# Editing an antibody Fv against a Bacteroidota acyl-CoA thioesterase

The surface this antibody Fv covers on its target, an acyl-CoA thioesterase from Bacteroidota, brings together a strand near the N-terminus, parts of two helices and the loops beside them. Charged side chains lie among aromatic and aliphatic ones.

Target sequence: MDIDLSTFKFSFPIQMRWSDMDPLGHANNGIYVTYFEIARGKYMIEACPNWNWEKDMFLIASVTVDFHRELLLTAEDAKVHIRTSDIGNKSFVLDYVITSVKNGETIIHASGNTTQIMFDMKSRKTIKIPNWVRASLIDFDNVVTDVS

Starting binder: VH: EVQLQESGPSLVKPSQTLSLTCSVTGDSLTTGRSSWIRKFPGNKLEYMGYILSYGNTYYHPSLKSRISITRDTSKNQYYLQLNSVTTEDTATYYCARKKDDYWGQGTSVTVSS VL: DIVLTQSPATLSVTPGDSVSLSCRASQSILLLLHWYQQKSHESPRLLIKYTDELMSGIPSRFSGSGSGTDFTLSINSVETEDFGMYFCQQSIRDPKTFGGGTKLEIK

Computed backbone of the complex, before any changes:
């Protein structure tokens, strides 16, 4: 994906731990999915203020991670950036970028996306994205849709 | 109950910097969007910009070169700085939170020599 | 920028009348249209969010409708406390923009 960070309104700091690193001191490839997940939890609250994890849920249908540069424990200002890039009938796509800063320059370490499918806890079925969730995501990220 | 209160000067000279404070009680700045909106004479409203829970800012394009929105979460305050003001910046300034569900009283600012 | 055009600019009514205030957007804003009331010497108050979601504490005589480019705020049986300015605001794109307002005044 072409990465334009100015389109990402949300970012969340990464709390890196020694246990996240491989023996060479680089973030383990699998840990990036965990960084996405932690930040996604905060993103939903920020983008959808009435979101309640006790009542509102989605399933993850897919995850994609592209690795660009190794992330070290000593990286300064490590962050996950998240945006909603597409909204379907029952699903929506989040884009992720992991960055740090070196000498005032932004370094891109990884990028990816996830597809979330809205899920109703009571009926145990996938559901259409509720209008208030859809409106909140569009409001937050100015998502372009084909729906008029 | 969430309460917002604007404070700062009521008169600023042209070319100076306007600095305003929004003091928030009943809610934490670490949750929700914090905004500045102004109302010009003639009842025109302008959405100046906002700061998000984790520090990201967004500014009206016409103000981007001279606006700054910052916060101090330990004081539960957020701030507007508008550089190089002119008489066109005379307005009532409001702070607002949680996608503009909660507004302060407003503070009237006149830019005049 | 998305321009919101409110009409009429002024609406003079007698308490008890039912009224409709119009907001037209220069391009589709889907359902991301919000209505504010501002009485003299007060701050704006959010009445309706996302076209038709009435905020807590707002009387049920207020309602909203519309989609796309054409939106309406309706007040059934205007009360004396309802007089003041009404603004619409879109949130689909930055910069967020407001309409020019409709003044609701006593006839």
């Amino acid at each position: 994906m072409d990465i334009d960070l100015s389109t990402f309104k949300f970012s969340f700091p990464i709390q890196m731990r020694w246990s996240d690193m491989d023996p060479l001191g680089h973030a383990n490839n699998g840990i990036y999915v965990t960084y996405f997940e932690i930040a996604r939890g905060k993103y939903m609250i920020e983008a959808c203020p009435n979101w309640n994890w006790e009542k509102d849920m989605f399933l993850i249908a897919s995850v994609t991670v592209d690795f660009h540069r190794e992330l070290l424990l000593t990286a300064e200002d490590a962050k996950v950036h998240i945006r909603t890039s597409d909204i379907g009938n029952k699903s929506f796509v989040l884009d992720y970028v992991i960055t740090s800063v070196k000498n005032g320059e932004t370094i891109i370490h990884a990028s990816g996306n996830t597809t979330q499918i809205m899920f109703d806890m009571k009926s145990r079925k996938t559901i259409k994205i509720p209008n208030w969730v859809r409106a909140s995501l569009i409001d937050f990220d100015n998502v372009v849709t084909d729906v008029s | 109950e969430v309460q917002l209160q604007e404070s700062g000067p009521s008169l600023v000279k042209p070319s100076q910097t306007l600095s305003l404070t929004c003091s928030v009680t009943g809610d934490s700045l670490t949750t929700g969007r914090s905004s500045w909106i102004r109302k010009f004479p003639g009842n025109k409203l302008e959405y100046m910009g906002y700061i998000l829970s984790y520090g990201n800012t967004y500014y009206h394009p016409s103000l981007k070169s001279r606006i700054s929105i910052t916060r101090d979460t330990s004081k539960n305050q957020y701030y507007l700085q508008l550089n190089s003001v002119t008489t066109e910046d005379t307005a009532t300034y409001y702070c607002a939170r949680k996608k503009d569900d909660y507004w302060g009283q407003g503070t009237s600012v006149t830019v005049s020599s | 920028d998305i321009v919101l055009t409110q009409s009429p600019a002024t609406l003079s009514v007698t308490p008890g009348d039912s009224v409709s205030l119009s907001c037209r957007a220069s391009q589709s804003i889907l359902l991301l249209l919000h209505w504010y009331q501002q009485k003299s010497h007060e701050s704006p108050r959010l009445l309706i969010k996302y076209t038709d979601e009435l905020m807590s504490g707002i009387p049920s005589r207020f309602s909203g409708s519309g989609s796309g480019t054409d939106f309406t705020l309706s007040i059934n049986s205007v009360e004396t406390e309802d007089f003041g300015m009404y603004f619409c605001q879109q949130s689909i794109r930055d910069p967020k923009t407001f309409g020019g307002g409709t003044k609701l005044e006593i006839k």

Binder residues carry H: for the heavy chain or L: for the light chain, and unprefixed residues belong to the target. Numbering runs sequentially along each chain, without an antibody scheme. All structures and outcomes here are computed estimates that experiments would have to confirm.

At the start, CDR-H2 lies across Lys9 to Phe12 and reaches Glu46, while CDR-H3 meets Ala47 and Pro49. The light chain covers Ala135, Ile138 and Asp139, the last of which also forms a salt bridge with H:Arg33.

## Design 1: H:Y54G/H:Y58R/L:Y50R

This design is far inferior to the start by the score. Originally, H:Tyr54 rests against Phe10, Phe12 and Lys42, H:Tyr58 hydrogen-bonds to the Lys9 backbone, and L:Tyr50 to Asp139. The variant has no reliable predicted pose, so its contacts are unknown. Glycine removes an aromatic surface and H:Arg58 puts positive charge near a lysine, but neither can be singled out.

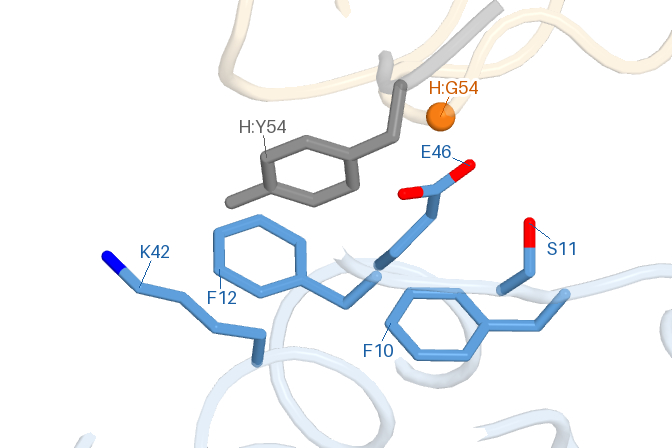
H:Y54G near Phe10, Phe12 and Lys42, with the old side chain gray, the new residue orange and target residues blue. Only one of the repeated predictions is pictured each time, with dashes for its possible hydrogen bonds; the text goes by what most predictions agree on, which may be fewer bonds.

## Design 2: H:L52E/H:N56Y/H:K99T

By the score, the result is inferior to the start. H:Leu52 had touched Lys9, Glu46 and Phe140, H:Asn56 had hydrogen-bonded to Ser11, and H:Lys99 to the Ala47 backbone. The new complex cannot be placed with confidence. One possible cost is a carboxylate at H:52, beside both a phenyl ring and another glutamate.

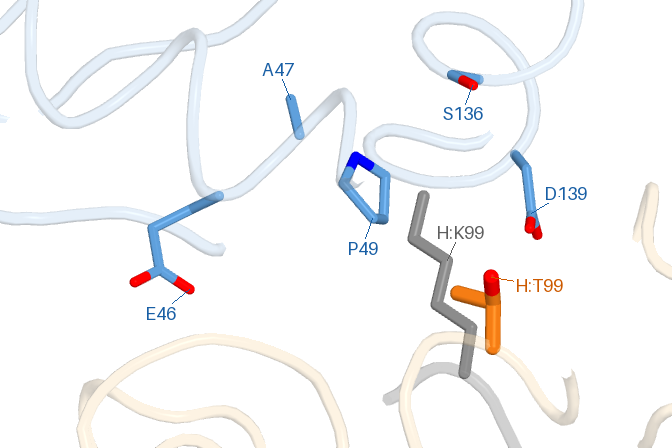
H:K99T with Ala47, Pro49, Ser136 and Asp139.

## Design 3: H:N56G/H:Y58F/L:S28Y

The score marks this combination as far inferior to the start. The CDR-H2 edits remove the amide that bonded to Ser11 and the hydroxyl of the tyrosine that bonded to the Lys9 backbone. L:Ser28, in CDR-L1, had no lasting contact. No dependable pose emerges, so a weakened hold on the strand is only an inference.

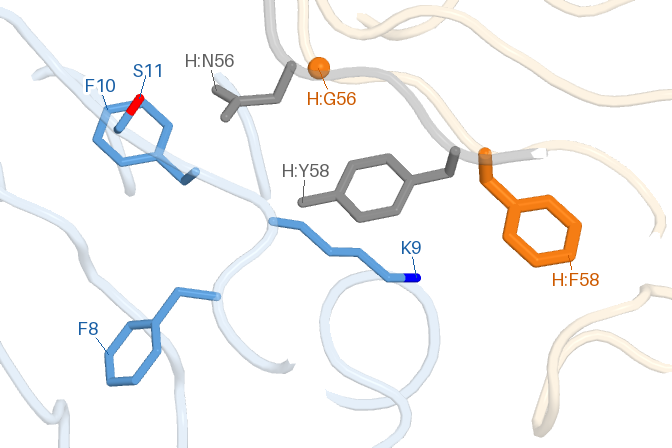
H:N56G/H:Y58F beside Phe8, Lys9, Phe10 and Ser11.

## Design 4: H:Y54D/H:Y58R/L:L30I

This variant is far inferior by the score, leaving the start as the best design so far. Charged side chains replace the tyrosines that lay on Phe10, Phe12 and Lys9, while L:Leu30 had only grazed Ile138 and Thr145. The new pose is uncertain. Aspartate seems a poor partner for phenylalanines, although H:Y58R, shared with design 1, could also explain both results.

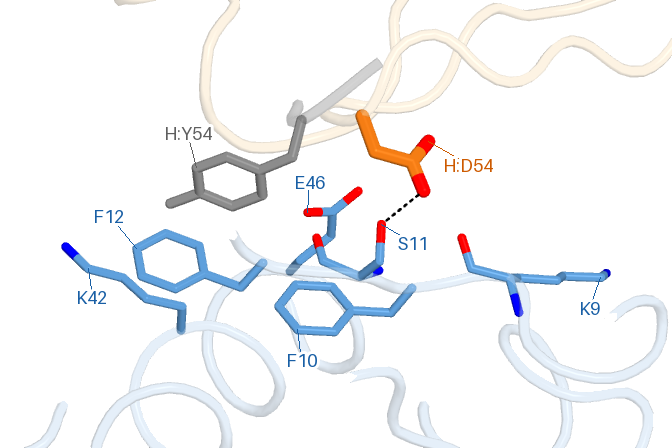
H:Y54D near Phe10, Phe12, Lys42 and Glu46.

## Design 5: H:N56F

This edit is far superior to the start by the score and is carried forward. The CDR-H2 asparagine had leaned on Lys9 and hydrogen-bonded to the side chain and backbone of Ser11. Phenylalanine keeps only the Lys9 contact. Nearby, the H:Gly32 backbone gains a hydrogen bond to Glu46, while H:Leu52 loses touch with Glu46 and H:Tyr54 with Lys42.

A lysine has a long hydrocarbon stem beneath its charge, and a flat ring may cover it better than an amide does. The lost hydrogen bonds may have been worth little, since water competes for such bonds at a surface.

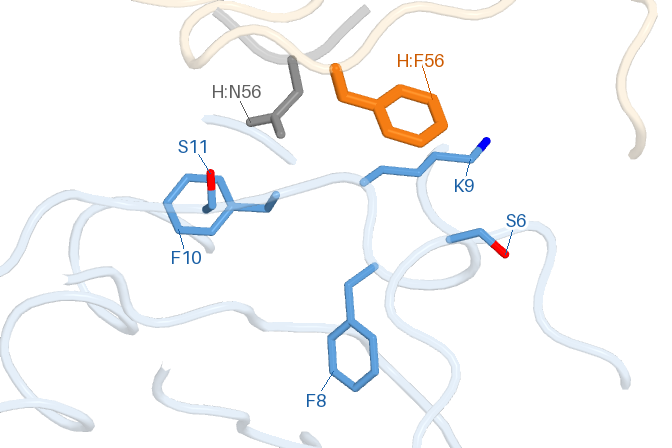
H:N56F alongside Phe8, Lys9 and Ser11.

## Design 6: L:K96R

Superior to design 5 by the score, this becomes the best design so far. In CDR-L3, both lysine and arginine form a salt bridge with Asp139 and sit near the like charge of Lys9. Arginine also hydrogen-bonds to the Asp139 backbone, a contact that lysine makes at the start but lacks in design 5. Its broad guanidinium group probably reaches side chain and backbone together more easily.

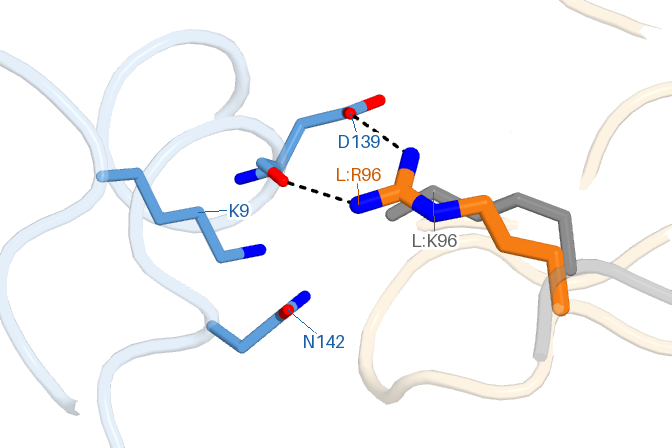
L:K96R with Lys9, Asp139 and Asn142.

## Design 7: H:Y54R/L:Y50H/L:S91N

Against design 6, these edits are far inferior by the score. H:Tyr54 had covered Phe10, Ser11 and Phe12, while L:Tyr50 and L:Ser91 had hydrogen-bonded to Asp139. Histidine and asparagine can also donate hydrogen bonds, but their reach differs. Without a trustworthy pose, the trouble could lie at either patch.

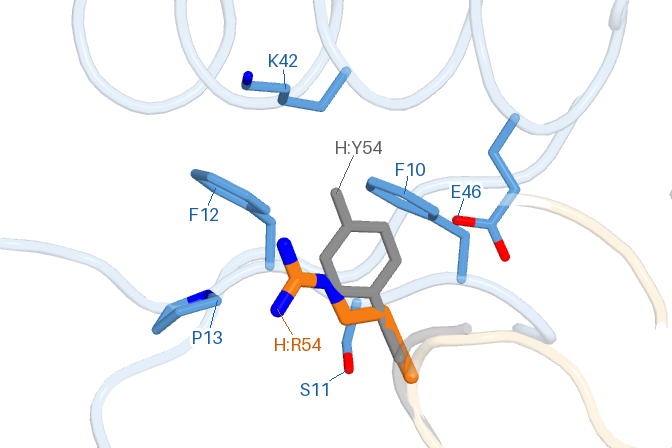
H:Y54R beside Phe10, Ser11, Phe12 and Lys42.

## Design 8: L:Y50I

Isoleucine is inferior by the score, so design 6 stands. The CDR-L2 tyrosine had pressed against Ala135 and Asp139 and hydrogen-bonded to the latter, whereas isoleucine touches only Ala135. L:Ser91 also loses its bond to Asp139, although H:Lys99 gains a salt bridge there. That new pairing apparently does not make up for the ring and its hydroxyl.

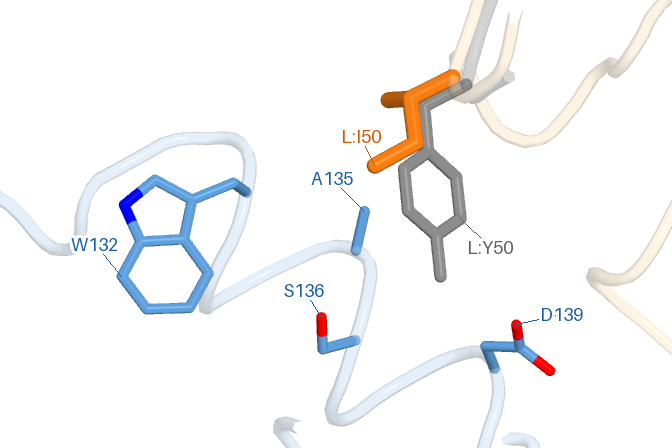
L:Y50I near Trp132, Ala135, Ser136 and Asp139.

## Design 9: H:F56I

By the score, this edit is far inferior to design 6. There the phenylalanine lies against Phe8 and Lys9, but with isoleucine the binder has no convincing placement. Both side chains are hydrophobic, which suggests that shape matters: a shorter, branched group may not cover what the ring does.

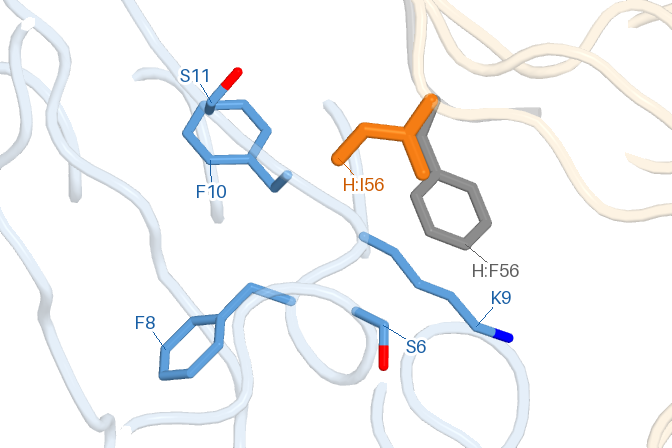
H:F56I next to Phe8, Lys9 and Phe10.

## Design 10: H:K99N/L:Y50F/L:S91K

The combination proves far inferior to design 6 by the score. H:Lys99 had bonded to the backbones of Ala47 and Ser136 and touched Pro49 and Asp139. The light-chain edits remove the hydroxyls directed at Asp139. A lysine at L:91 might pair with that aspartate or simply crowd it, and the pose is too uncertain to tell.

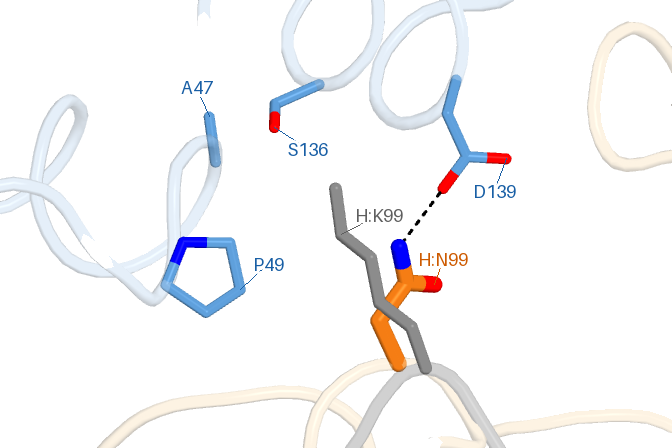
H:K99N with Ala47, Pro49, Ser136 and Asp139.

## Design 11: H:F56Y/L:Y50M/L:D94R

This set is far inferior by the score, and design 6 remains the best design so far. It adds a hydroxyl to the ring on Phe8 and Lys9, removes the tyrosine bonded to Asp139, and reverses the charge of L:Asp94, the salt-bridge partner of Lys9. Repulsion from Lys9 is plausible, but the edits are not separated and no reliable pose supports the idea.

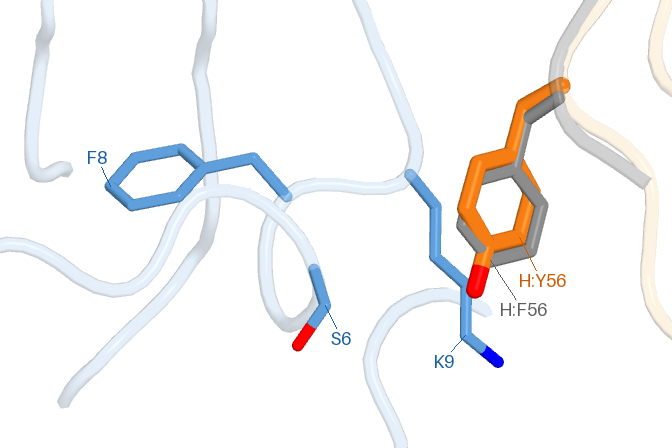
H:F56Y, laid onto the earlier design's pose, beside Ser6, Phe8 and Lys9.

## Design 12: H:K99Q/L:L31M/L:S91V

These edits are superior to design 6 by the score, and all are kept. In CDR-H3, glutamine stays against Pro49 but gives up the lysine's bonds to Ala47 and Ser136 and its contact with Asp139. In CDR-L3, valine sits against Asp139 where serine had hydrogen-bonded. Neither residue at L:31 has a persistent target contact.

The contacts do not readily explain the gain. A snugger fit at L:91 or less crowding of positive charge around Asp139 might contribute, but no edit can claim the credit alone.

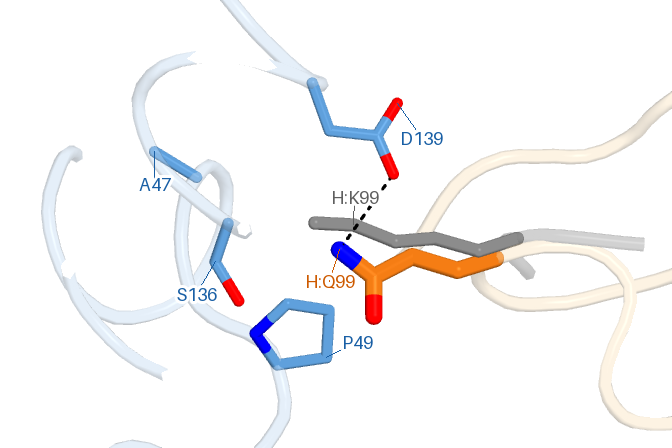
H:K99Q near Ala47, Pro49, Ser136 and Asp139.

## Design 13: H:L52N

The score places this edit as far inferior to design 12. The CDR-H2 leucine had nestled against Lys9 and Phe140, and the asparagine variant has no well-defined pose. Asparagine is similar in size but polar, so the site probably favors hydrocarbon, a reading that also fits the glutamate in design 2.

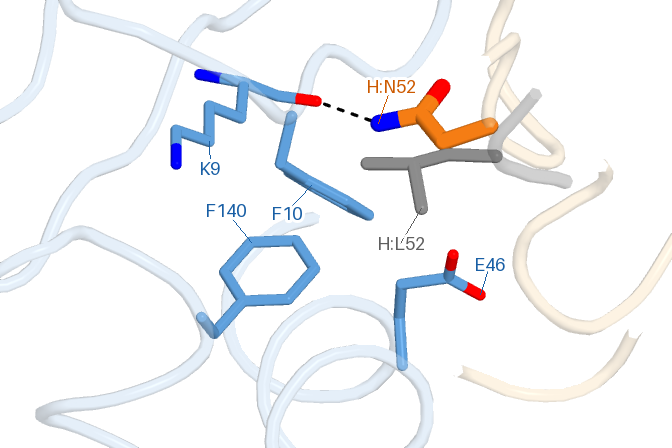
H:L52N among Lys9, Phe10, Glu46 and Phe140.

## Design 14: H:Y50Q

Glutamine here is far inferior to design 12 by the score. This CDR-H2 tyrosine had hydrogen-bonded to Lys9, and the replacement's contacts cannot be assigned. Glutamine can make hydrogen bonds too, but it is shorter and more flexible. The ring may be needed to position the polar group or support neighboring loops.

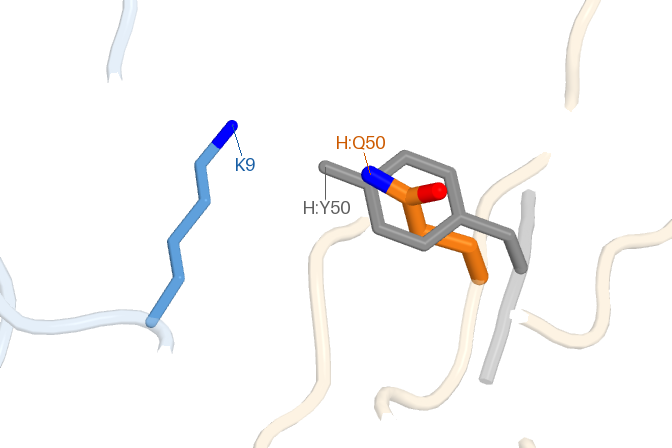
H:Y50Q beside Lys9.

## Design 15: L:L32P

Compared with design 12, proline is far inferior by the score and is not kept. The CDR-L1 leucine had spanned Ala135, Ile138 and Asp139 along a helix. Proline has less reach, lacks a backbone NH and restricts the chain, so it may both lose packing and distort the loop. No secure pose is available to distinguish these effects.

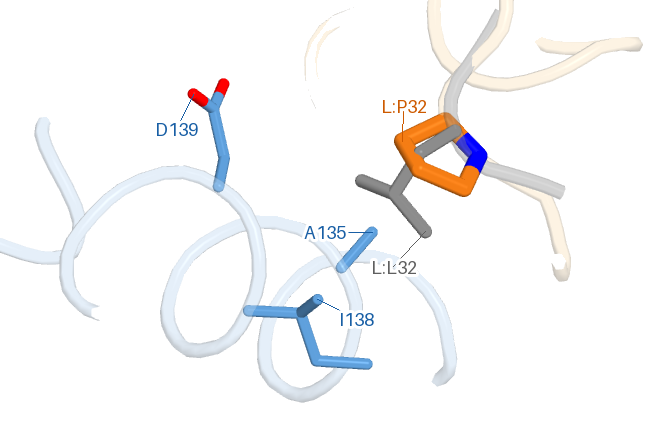
L:L32P, laid onto the earlier design's pose, near Ala135, Ile138 and Asp139.

## The final design

Design 12 is the best overall and is far superior to the start by the score. It carries H:N56F/H:K99Q/L:L31M/L:S91V/L:K96R, and its interface is predicted with confidence.

Final binder: VH: EVQLQESGPSLVKPSQTLSLTCSVTGDSLTTGRSSWIRKFPGNKLEYMGYILSYGFTYYHPSLKSRISITRDTSKNQYYLQLNSVTTEDTATYYCARKQDDYWGQGTSVTVSS VL: DIVLTQSPATLSVTPGDSVSLSCRASQSILMLLHWYQQKSHESPRLLIKYTDELMSGIPSRFSGSGSGTDFTLSINSVETEDFGMYFCQQVIRDPRTFGGGTKLEIK

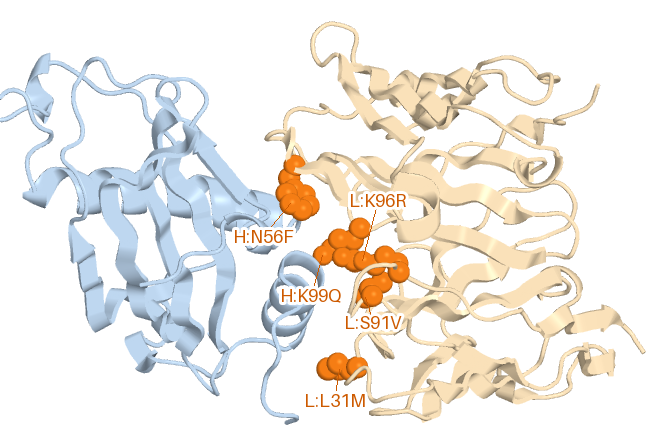
The whole final complex, with the target pale blue, the binder pale orange and side chains that differ from the start as orange spheres.

## What this target wants from a binder

The predictions favor surrounding Lys9 and Asp139 with both polar partners and nonpolar surface. Around Lys9, single edits support phenylalanine at H:56, leucine at H:52 and tyrosine at H:50, while L:Asp94 supplies the opposite charge. Around Asp139, they support arginine at L:96, tyrosine at L:50 and leucine at L:32, with H:Arg33 adding a salt bridge.

The final model also places H:Tyr54 on Phe10 and Phe12, and bonds H:Gly32 and H:Ser53 to Glu46. H:Gln99 and L:Val91 are favored only as a set with L:Met31. Keeping H:Tyr54 and H:Tyr58 is prudent, though they are changed only alongside other edits and H:Tyr58 is not among the final contacts.

The predictions argue against polar groups at H:52, proline at L:32, and nonaromatic replacements at H:50, H:56 or L:50. More tentatively, they disfavor arginine at H:58 or L:94, near Lys9. Preserving every hydrogen bond appears unnecessary, since favored designs give some up at H:56, H:99 and L:91 while making nonpolar contact there.